The surface covered by this binder was a mostly helical patch on a transcriptional regulator of the PadR family, where nonpolar side chains lay among charged ones. The binder was a helical minibinder of 72 residues. All structures and changes in binding described here came from a computational assessment of predicted interfaces, and none was measured.

Target sequence: MPKRPSPNNDMLRGTLDMMVLRTLLNGDAHGHTIAKVIERSSEDVLEVEQGSLYPALHRLEDRGWVASYWGPSETNRRARYYRLTAAGRKQLHAEVSRWRQMSKAIALVMGDVMREGAGE

Starting binder sequence: SKEAVEALRKALKDFLDWQKIMANIAEGAIADPEKEGDDPAVTQDLKDALTLFKSAGQEPKNMTLAVLRAAQ

The predicted pose of the binder on its target:
Amino acid sequence: MPKRPSPNNDMLRGTLDMMVLRTLLNGDAHGHTIAKVIERSSEDVLEVEQGSLYPALHRLEDRGWVASYWGPSETNRRARYYRLTAAGRKQLHAEVSRWRQMSKAIALVMGDVMREGAGE
Amino acid sequence: SKEAVEALRKALKDFLDWQKIMANIAEGAIADPEKEGDDPAVTQDLKDALTLFKSAGQEPKNMTLAVLRAAQ
Repeated sequence: MPKRPSPNNDMLRGTLDMMVLRTLLNGDAHGHTIAKVIERSSEDVLEVEQGSLYPALHRLEDRGWVASYWGPSETNRRARYYRLTAAGRKQLHAEVSRWRQMSKAIALVMGDVMREGAGE
Repeated sequence: SKEAVEALRKALKDFLDWQKIMANIAEGAIADPEKEGDDPAVTQDLKDALTLFKSAGQEPKNMTLAVLRAAQ
């Protein structure tokens, strides 16, 4: 079974930030729920540890893309909930637009190579 | 060299994993009721990008070969 450190965690760190925003797009959540949704949505590509999640939430709060408040959890304990701000929503869509442009360029280059290989 | 090919294979896998994550994010952005219903051109561009991604992902050996050729 391939077990590996994730040597591309730096490349994926901005992706974790964007998955947090994506998760909160559908509603407010506390940190445990955010982590579980990200792991399920990423098909376990992202291993979301508390050591990476809460620094990401802190970065996103510092940028004004996420805000937090206290509220009840499923266990009736107080939990810190996170919500997507209007600025965070805009940032998420800006990043998706950037991904779109890059992916279209990559697919065009890859499509040319794939057509030559596949046509043979 | 075998070490270079293995490193490229791992980098390609990480890139493809990253593309899966970004496609999920893009699908969420398309479905966002508060923002994206107002600009159909942007929404269509996102749908087109997702279609291109899904087409490319259906032939992963070709994507692997294309990346290896680009690395040379």

Each variant was made from the best design up to that point, called the current lead, and compared with it.

The first variant carried P60I in helix 2 of the binder. The starting design could not be placed reliably on the target, so Pro60 had no assignable contacts. Predicted affinity rose, and the variant became the current lead. Ile60 rested against the target's Met110. Proline lacks the backbone NH that helps hold a helix together, so isoleucine may have steadied the helix while also giving the methionine a nonpolar partner.

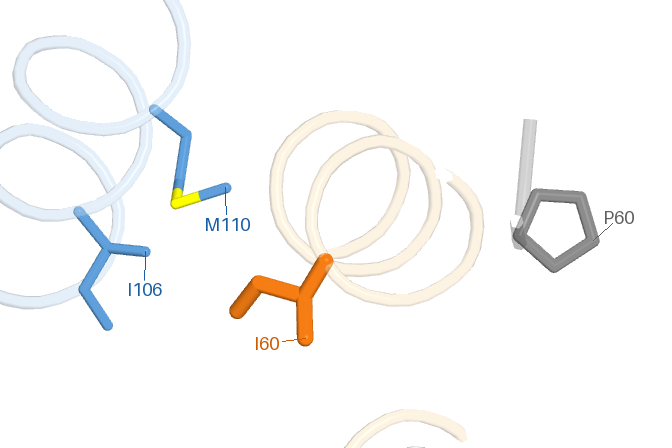
P60I is shown near target Ile106 and Met110, with the old binder laid onto the new pose, the old side chain gray, the new one orange and target residues blue. Here and below, any dashes link polar atoms that lie close in one sampled model; some don't hold up in repeat predictions, and the text doesn't count them.

The next variant combined D32W, in the binder's loop, with I60F. Asp32 had touched the target's Leu25 and His93, forming a hydrogen bond to that histidine and a salt bridge to target Arg89, while Ile60 had met target Met110. Predicted binding was far weaker, and both substitutions were dropped. The complex could no longer be modelled with confidence. Loss of the charge pair or crowding by either aromatic ring could have been responsible.

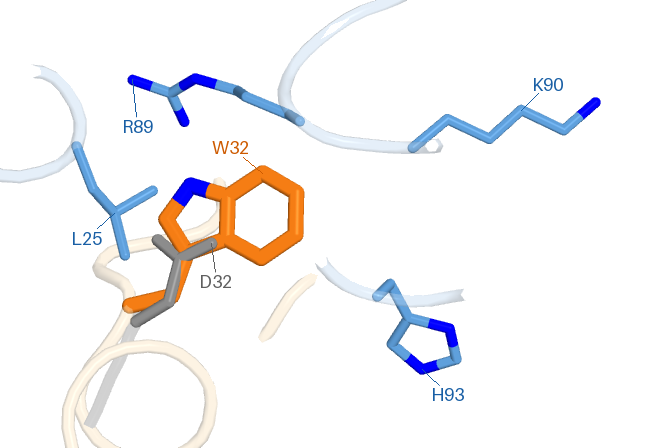
D32W is shown with target Leu25, Arg89, Lys90 and His93.

In helix 1, A29V enlarged an alanine that only grazed the target's Leu25, His93 and Val96. The modelled interface improved, and the substitution was carried forward with P60I. Val29 nestled against target Leu92, His93 and Val96, suggesting that its extra methyl groups filled some space in this pose. Changes elsewhere may also have mattered: binder Asn24 gained a hydrogen bond to target Arg22, while binder Leu52 and Glu59 lost contact with target Lys104 and Met110, respectively.

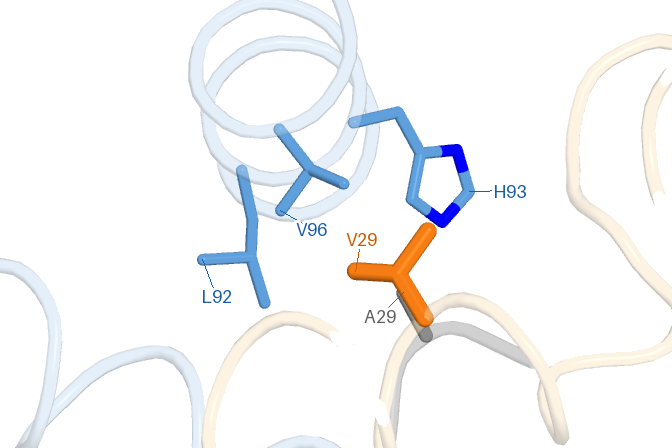
A29V is shown with target Leu92, His93 and Val96.

F53A removed from helix 2 an aromatic ring that lay against the target's Trp99 and Ser103. This variant underperformed in silico and was set aside. Ala53 still reached Trp99 but not Ser103, and binder Ala49 also lost touch with the tryptophan. With the surrounding residues unchanged, the thinner packing probably outweighed a new contact between binder Ile25 and target Leu92.

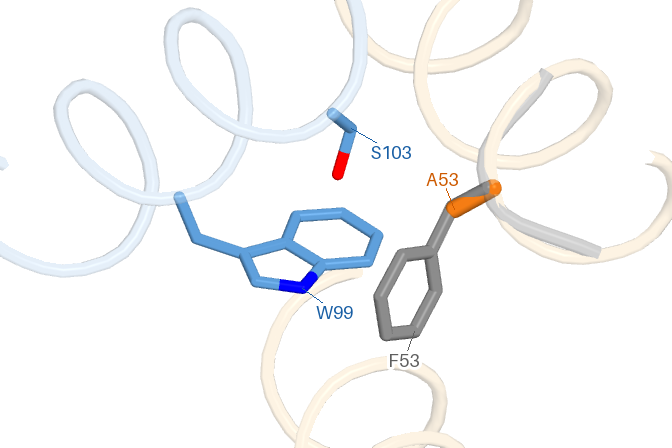
F53A is shown with target Trp99 and Ser103.

F53V replaced the same ring, beside target Trp99 and Ser103, with a small branched side chain. Predicted affinity fell sharply, leaving the current lead in place. Val53 retained both partners. Binder Ala49 lost target Trp99, binder Trp18 gained it, and binder Ile25 reached target Leu92. These contacts did not explain why valine fared worse than alanine, although its branching close to the backbone generally suits a helix less well.

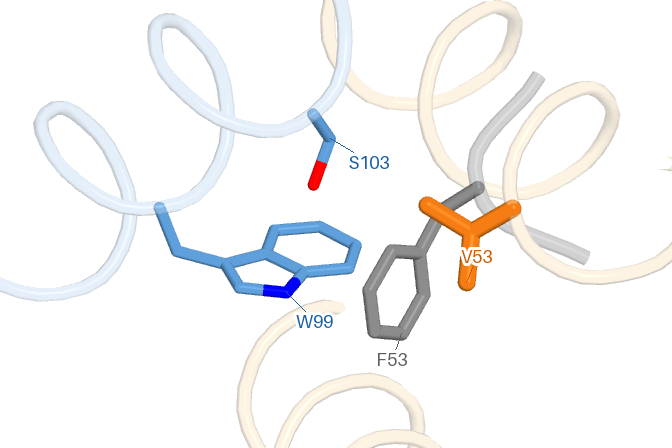
F53V is shown with target Trp99 and Ser103.

W18M exchanged a tryptophan in helix 1 that made only glancing contact with the target's Thr15. The modelled interface deteriorated, so Trp18 stayed. Met18 brushed the same threonine just as lightly, and the contacts offered no clear cause. The large ring may have supported the binder's own structure in a way that a flexible methionine could not.

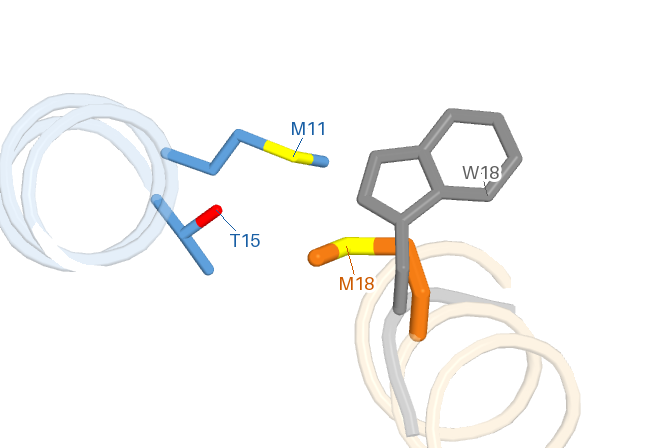
W18M is shown with target Met11 and Thr15.

Farther along helix 1, N24T altered an asparagine that held the target's Arg22 through hydrogen bonding, partly involving the backbone. Predicted affinity was essentially unchanged, and the current lead was retained. Thr24 kept the backbone bond to Arg22, touched target Met19 and formed a hydrogen bond to the backbone of target Ser41. Binder Lys20 also came against target Glu43. The new interactions appeared to offset the bonding that was lost.

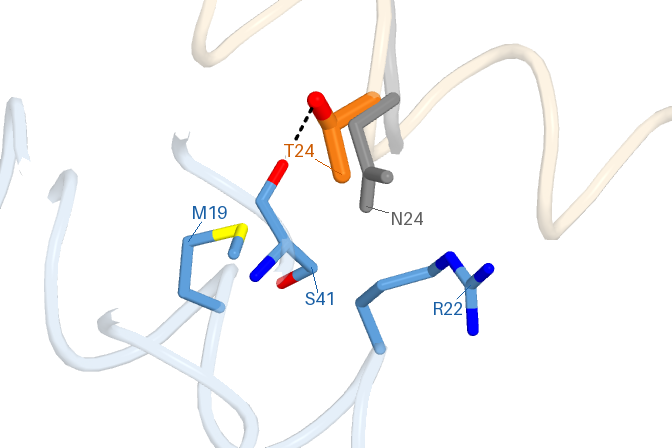
N24T is shown with target Met19, Arg22 and Ser41.

E34D and F53Q were then made together. In the binder's loop, Glu34 had lain against target Arg89 and formed a salt bridge with it, while Phe53 had contacted target Trp99 and Ser103. The pair underperformed in silico by a wide margin and was discarded. The shorter Asp34 scarcely reached the arginine, and Gln53 kept only the tryptophan, although binder Trp18 and Ile25 gained contacts with target Trp99 and Leu92, respectively. Either the broken salt bridge or a polar amide in place of a nonpolar ring could have been costly.

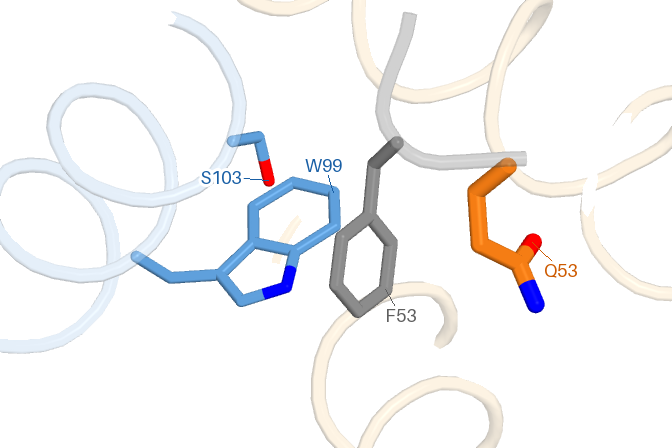
F53Q is shown with target Trp99 and Ser103.

Another double variant joined D17E in helix 1 to D45N in helix 2. Asp17 had touched the target's Val45, and the binder's Asp45 had formed salt bridges with target Arg100 and Lys104. Predicted binding became much weaker, and neither substitution was kept. No dependable placement on the target emerged. Removing a negative charge beside basic residues was a plausible cause, but the longer side chain at position 17 could not be excluded.

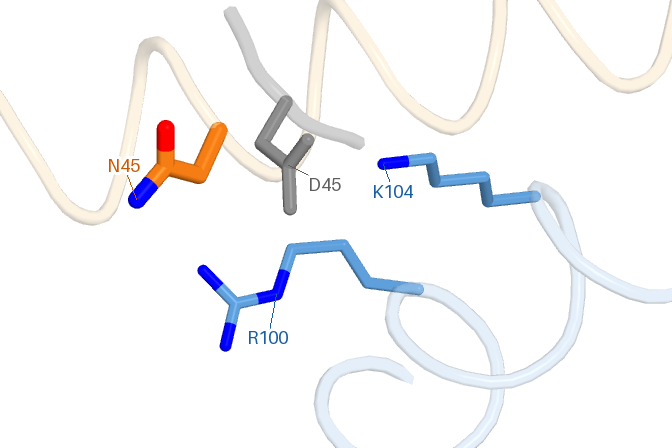
D45N is shown with target Arg100 and Lys104.

A56Y put a large aromatic residue in helix 2, where alanine had lightly brushed the target's Ile106 and Met110. Predicted affinity fell, and Ala56 was retained. Tyr56 lay against target Ile106, Ala107 and Met110, and binder Ile25 gained target Leu92. However, binder Ile21 parted from target Val45, and binder Leu52 from target Ala107. The ring may have made room for itself by shifting the binder at the expense of other contacts.

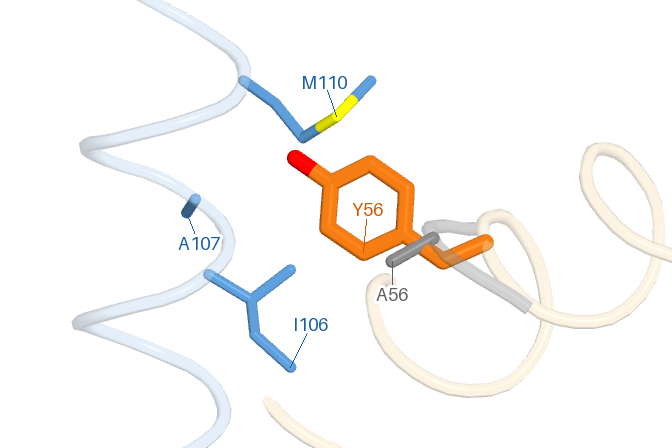
A56Y is shown with target Ile106, Ala107 and Met110.

A26Y made the same exchange in helix 1, at an alanine seated against the target's Trp99. The modelled interface deteriorated markedly, and the variant was dropped. Tyr26 reached target Val96, Trp99 and Arg100, while binder Ile25 and Asp32 gained packing with target Trp99 and Arg89, respectively. Yet binder Ala49, Leu50 and Phe53 all lost the tryptophan. The tyrosine probably acted as a wedge, keeping helix 2 away from it.

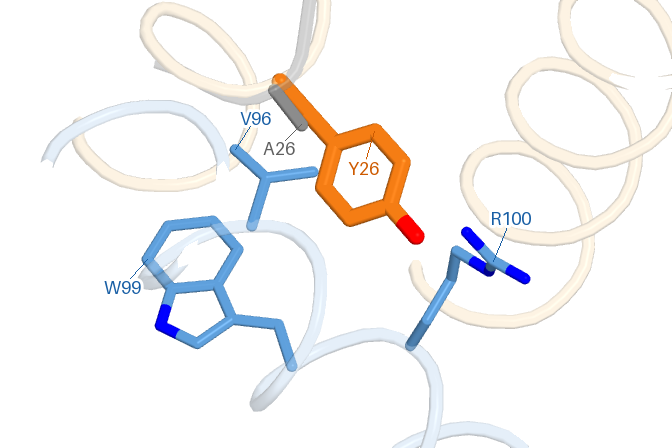
A26Y is shown with target Val96, Trp99 and Arg100.

In helix 2, L46H replaced a leucine that leaned on the target's Arg100. A steep fall in predicted affinity left the current lead unchanged. The variant's position was too uncertain for new contacts to be assigned. Leucine can lie along the hydrocarbon stem of an arginine, and a more polar, rigid histidine may have fitted that setting poorly.

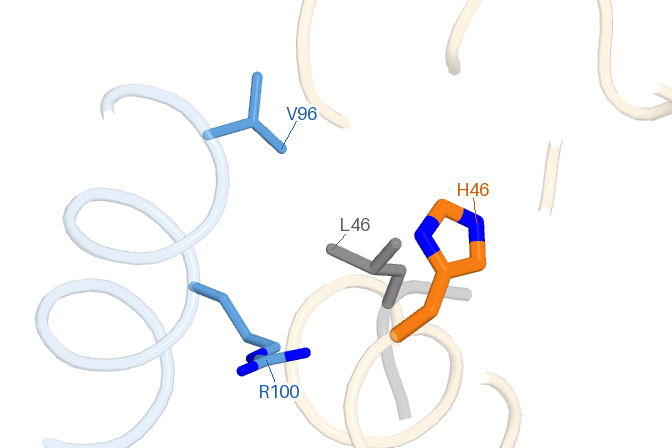
L46H is shown near target Val96 and Arg100, with the variant laid onto the earlier design's pose.

D32N removed the charge from a loop residue while nearly preserving its shape. In the current lead, Asp32 touched target Leu25, formed a salt bridge with target Arg89 and made a hydrogen bond to target His93. Predicted binding was weaker, so the aspartate stayed. Asn32 kept only the leucine contact. Binder Glu34 also lost its packing and salt bridge with Arg89 and lay against His93 instead. The negative charge at position 32 therefore seemed to help hold the loop against the arginine.

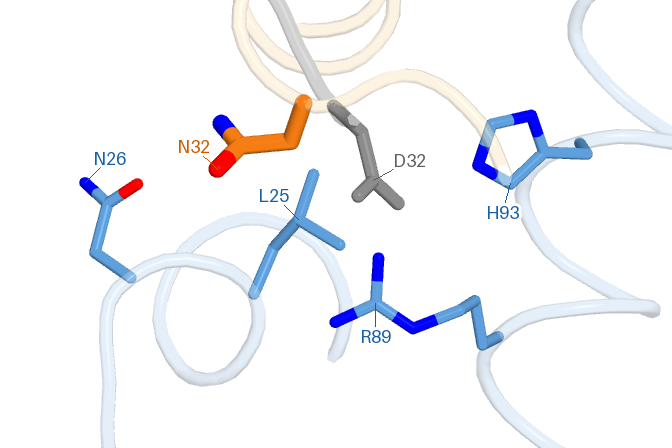
D32N is shown with target Leu25, Asn26, Arg89 and His93.

L52D and F53A changed adjacent residues in helix 2. Leu52 had contacted the target's Ala107, and Phe53 its Trp99 and Ser103. This variant greatly outperformed the current lead in silico and replaced it. Asp52 lay against target Arg100 and formed a salt bridge with it, while Ala53 touched Trp99. On helix 1, binder Gln19 now met Trp99 and made hydrogen bonds to it and to Ser103. In exchange, binder Val29 lost target Val96, binder Asp32 its hydrogen bond to target His93, and binder Asp45 its salt bridge to target Lys104.

Because F53A alone had lowered predicted affinity in the same background, adding L52D accounted for the reversal. The new charge pair may have favored a pose in which Gln19 used space vacated by the ring. L52D was never tried alone, so whether it needed the smaller neighbor remained unknown.

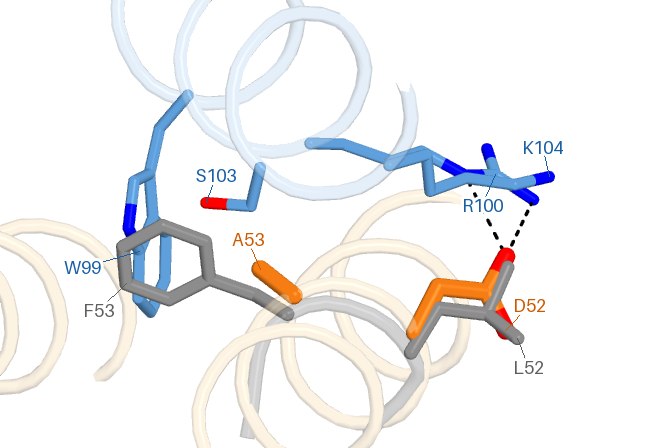
L52D and F53A are shown near target Trp99, Arg100, Ser103 and Lys104, with the old binder laid onto the new pose.

V29A restored the starting residue at a position where valine now touched the target's Leu92 and His93. The modelled interface held about steady, and Val29 was kept. Ala29 only skimmed target Leu25 and His93, while binder Asp32 gained packing against target Arg89. Valine's earlier advantage apparently depended on context, perhaps because its contact with target Val96 had since disappeared.

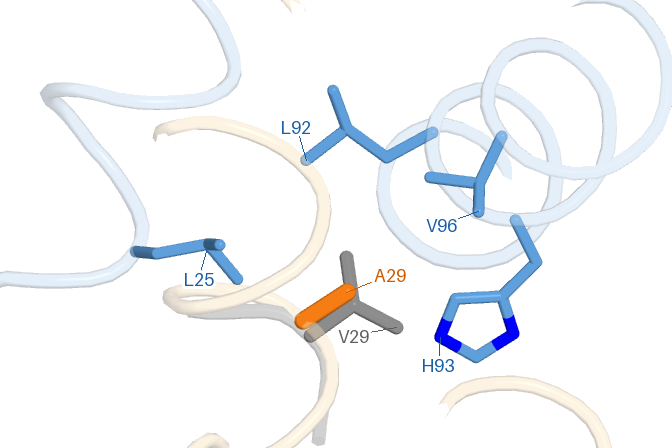
V29A is shown with target Leu25, Leu92, His93 and Val96.

I21W in helix 1 was paired with A49G in helix 2. Ile21 had sat among the target's Thr15, Met19 and Leu46, and Ala49 against its Arg100. Predicted affinity fell, and the pair was not adopted. Trp21 contacted target Met19 and Arg22, while Gly49 hardly reached Arg100. Binder Asp17 lost target Val45, and binder Ile25 lost target Met19. An oversized ring, a helix loosened by glycine, or both could have explained the result.

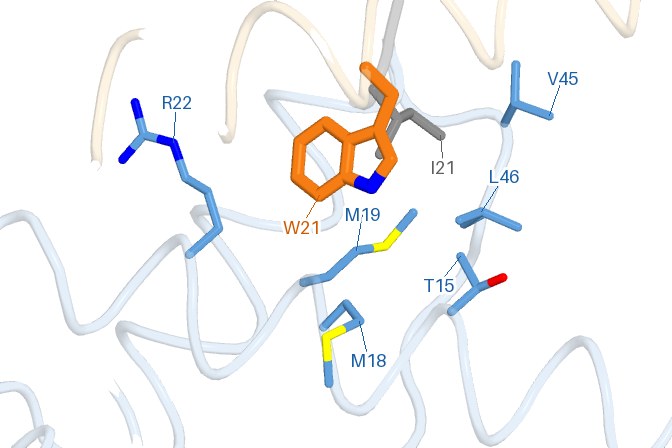
I21W is shown with target Thr15, Met18, Met19, Arg22, Val45 and Leu46.

The best design overall thus carried A29V, L52D, F53A and P60I. Its predicted binding was far stronger than that of the starting design, and its interface was modelled with confidence.

Final binder sequence: SKEAVEALRKALKDFLDWQKIMANIAEGVIADPEKEGDDPAVTQDLKDALTDAKSAGQEIKNMTLAVLRAAQ

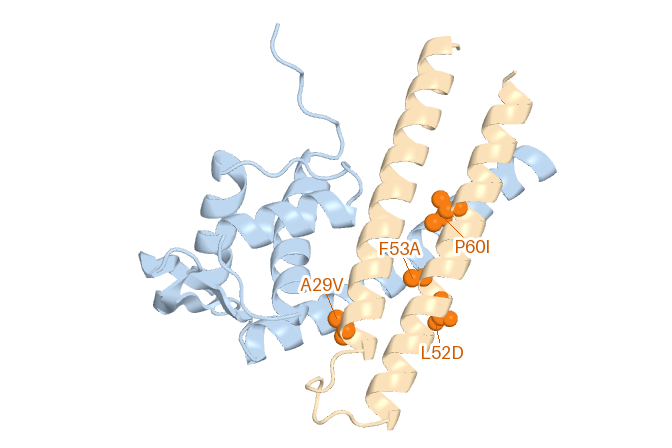
The whole final complex is shown with the target pale blue, the binder pale orange and the side chains that differ from the start as orange spheres.

Taken together, the predictions favored a binder that enclosed the target's Trp99 with both helices. Binder Trp18, Met22, Ala26, Leu50 and Ala53 provided the nonpolar surroundings, and Gln19 added hydrogen bonds. On one flank, the aliphatic binder residues Ile21 and Ile25 covered the area around target Met19, with Asn24 or a threonine bonding to target Arg22. On the other, binder Ile60, Met63 and Val67 followed the nonpolar stretch from target Ile106 to Met114. Acidic side chains were favored opposite target Arg89, at binder positions 32 and probably 34, and opposite target Arg100, at position 52 when alanine occupied position 53. In that setting, binder position 29 accepted either valine or alanine.

The predictions disfavored proline at binder position 60, tyrosine in place of the small Ala26 or Ala56, methionine for Trp18, histidine for Leu46, a neutral amide at position 32, and shrinking Phe53 without the accompanying Asp52. They generally favored matched charges and side chains sized to let both helices stay against the target.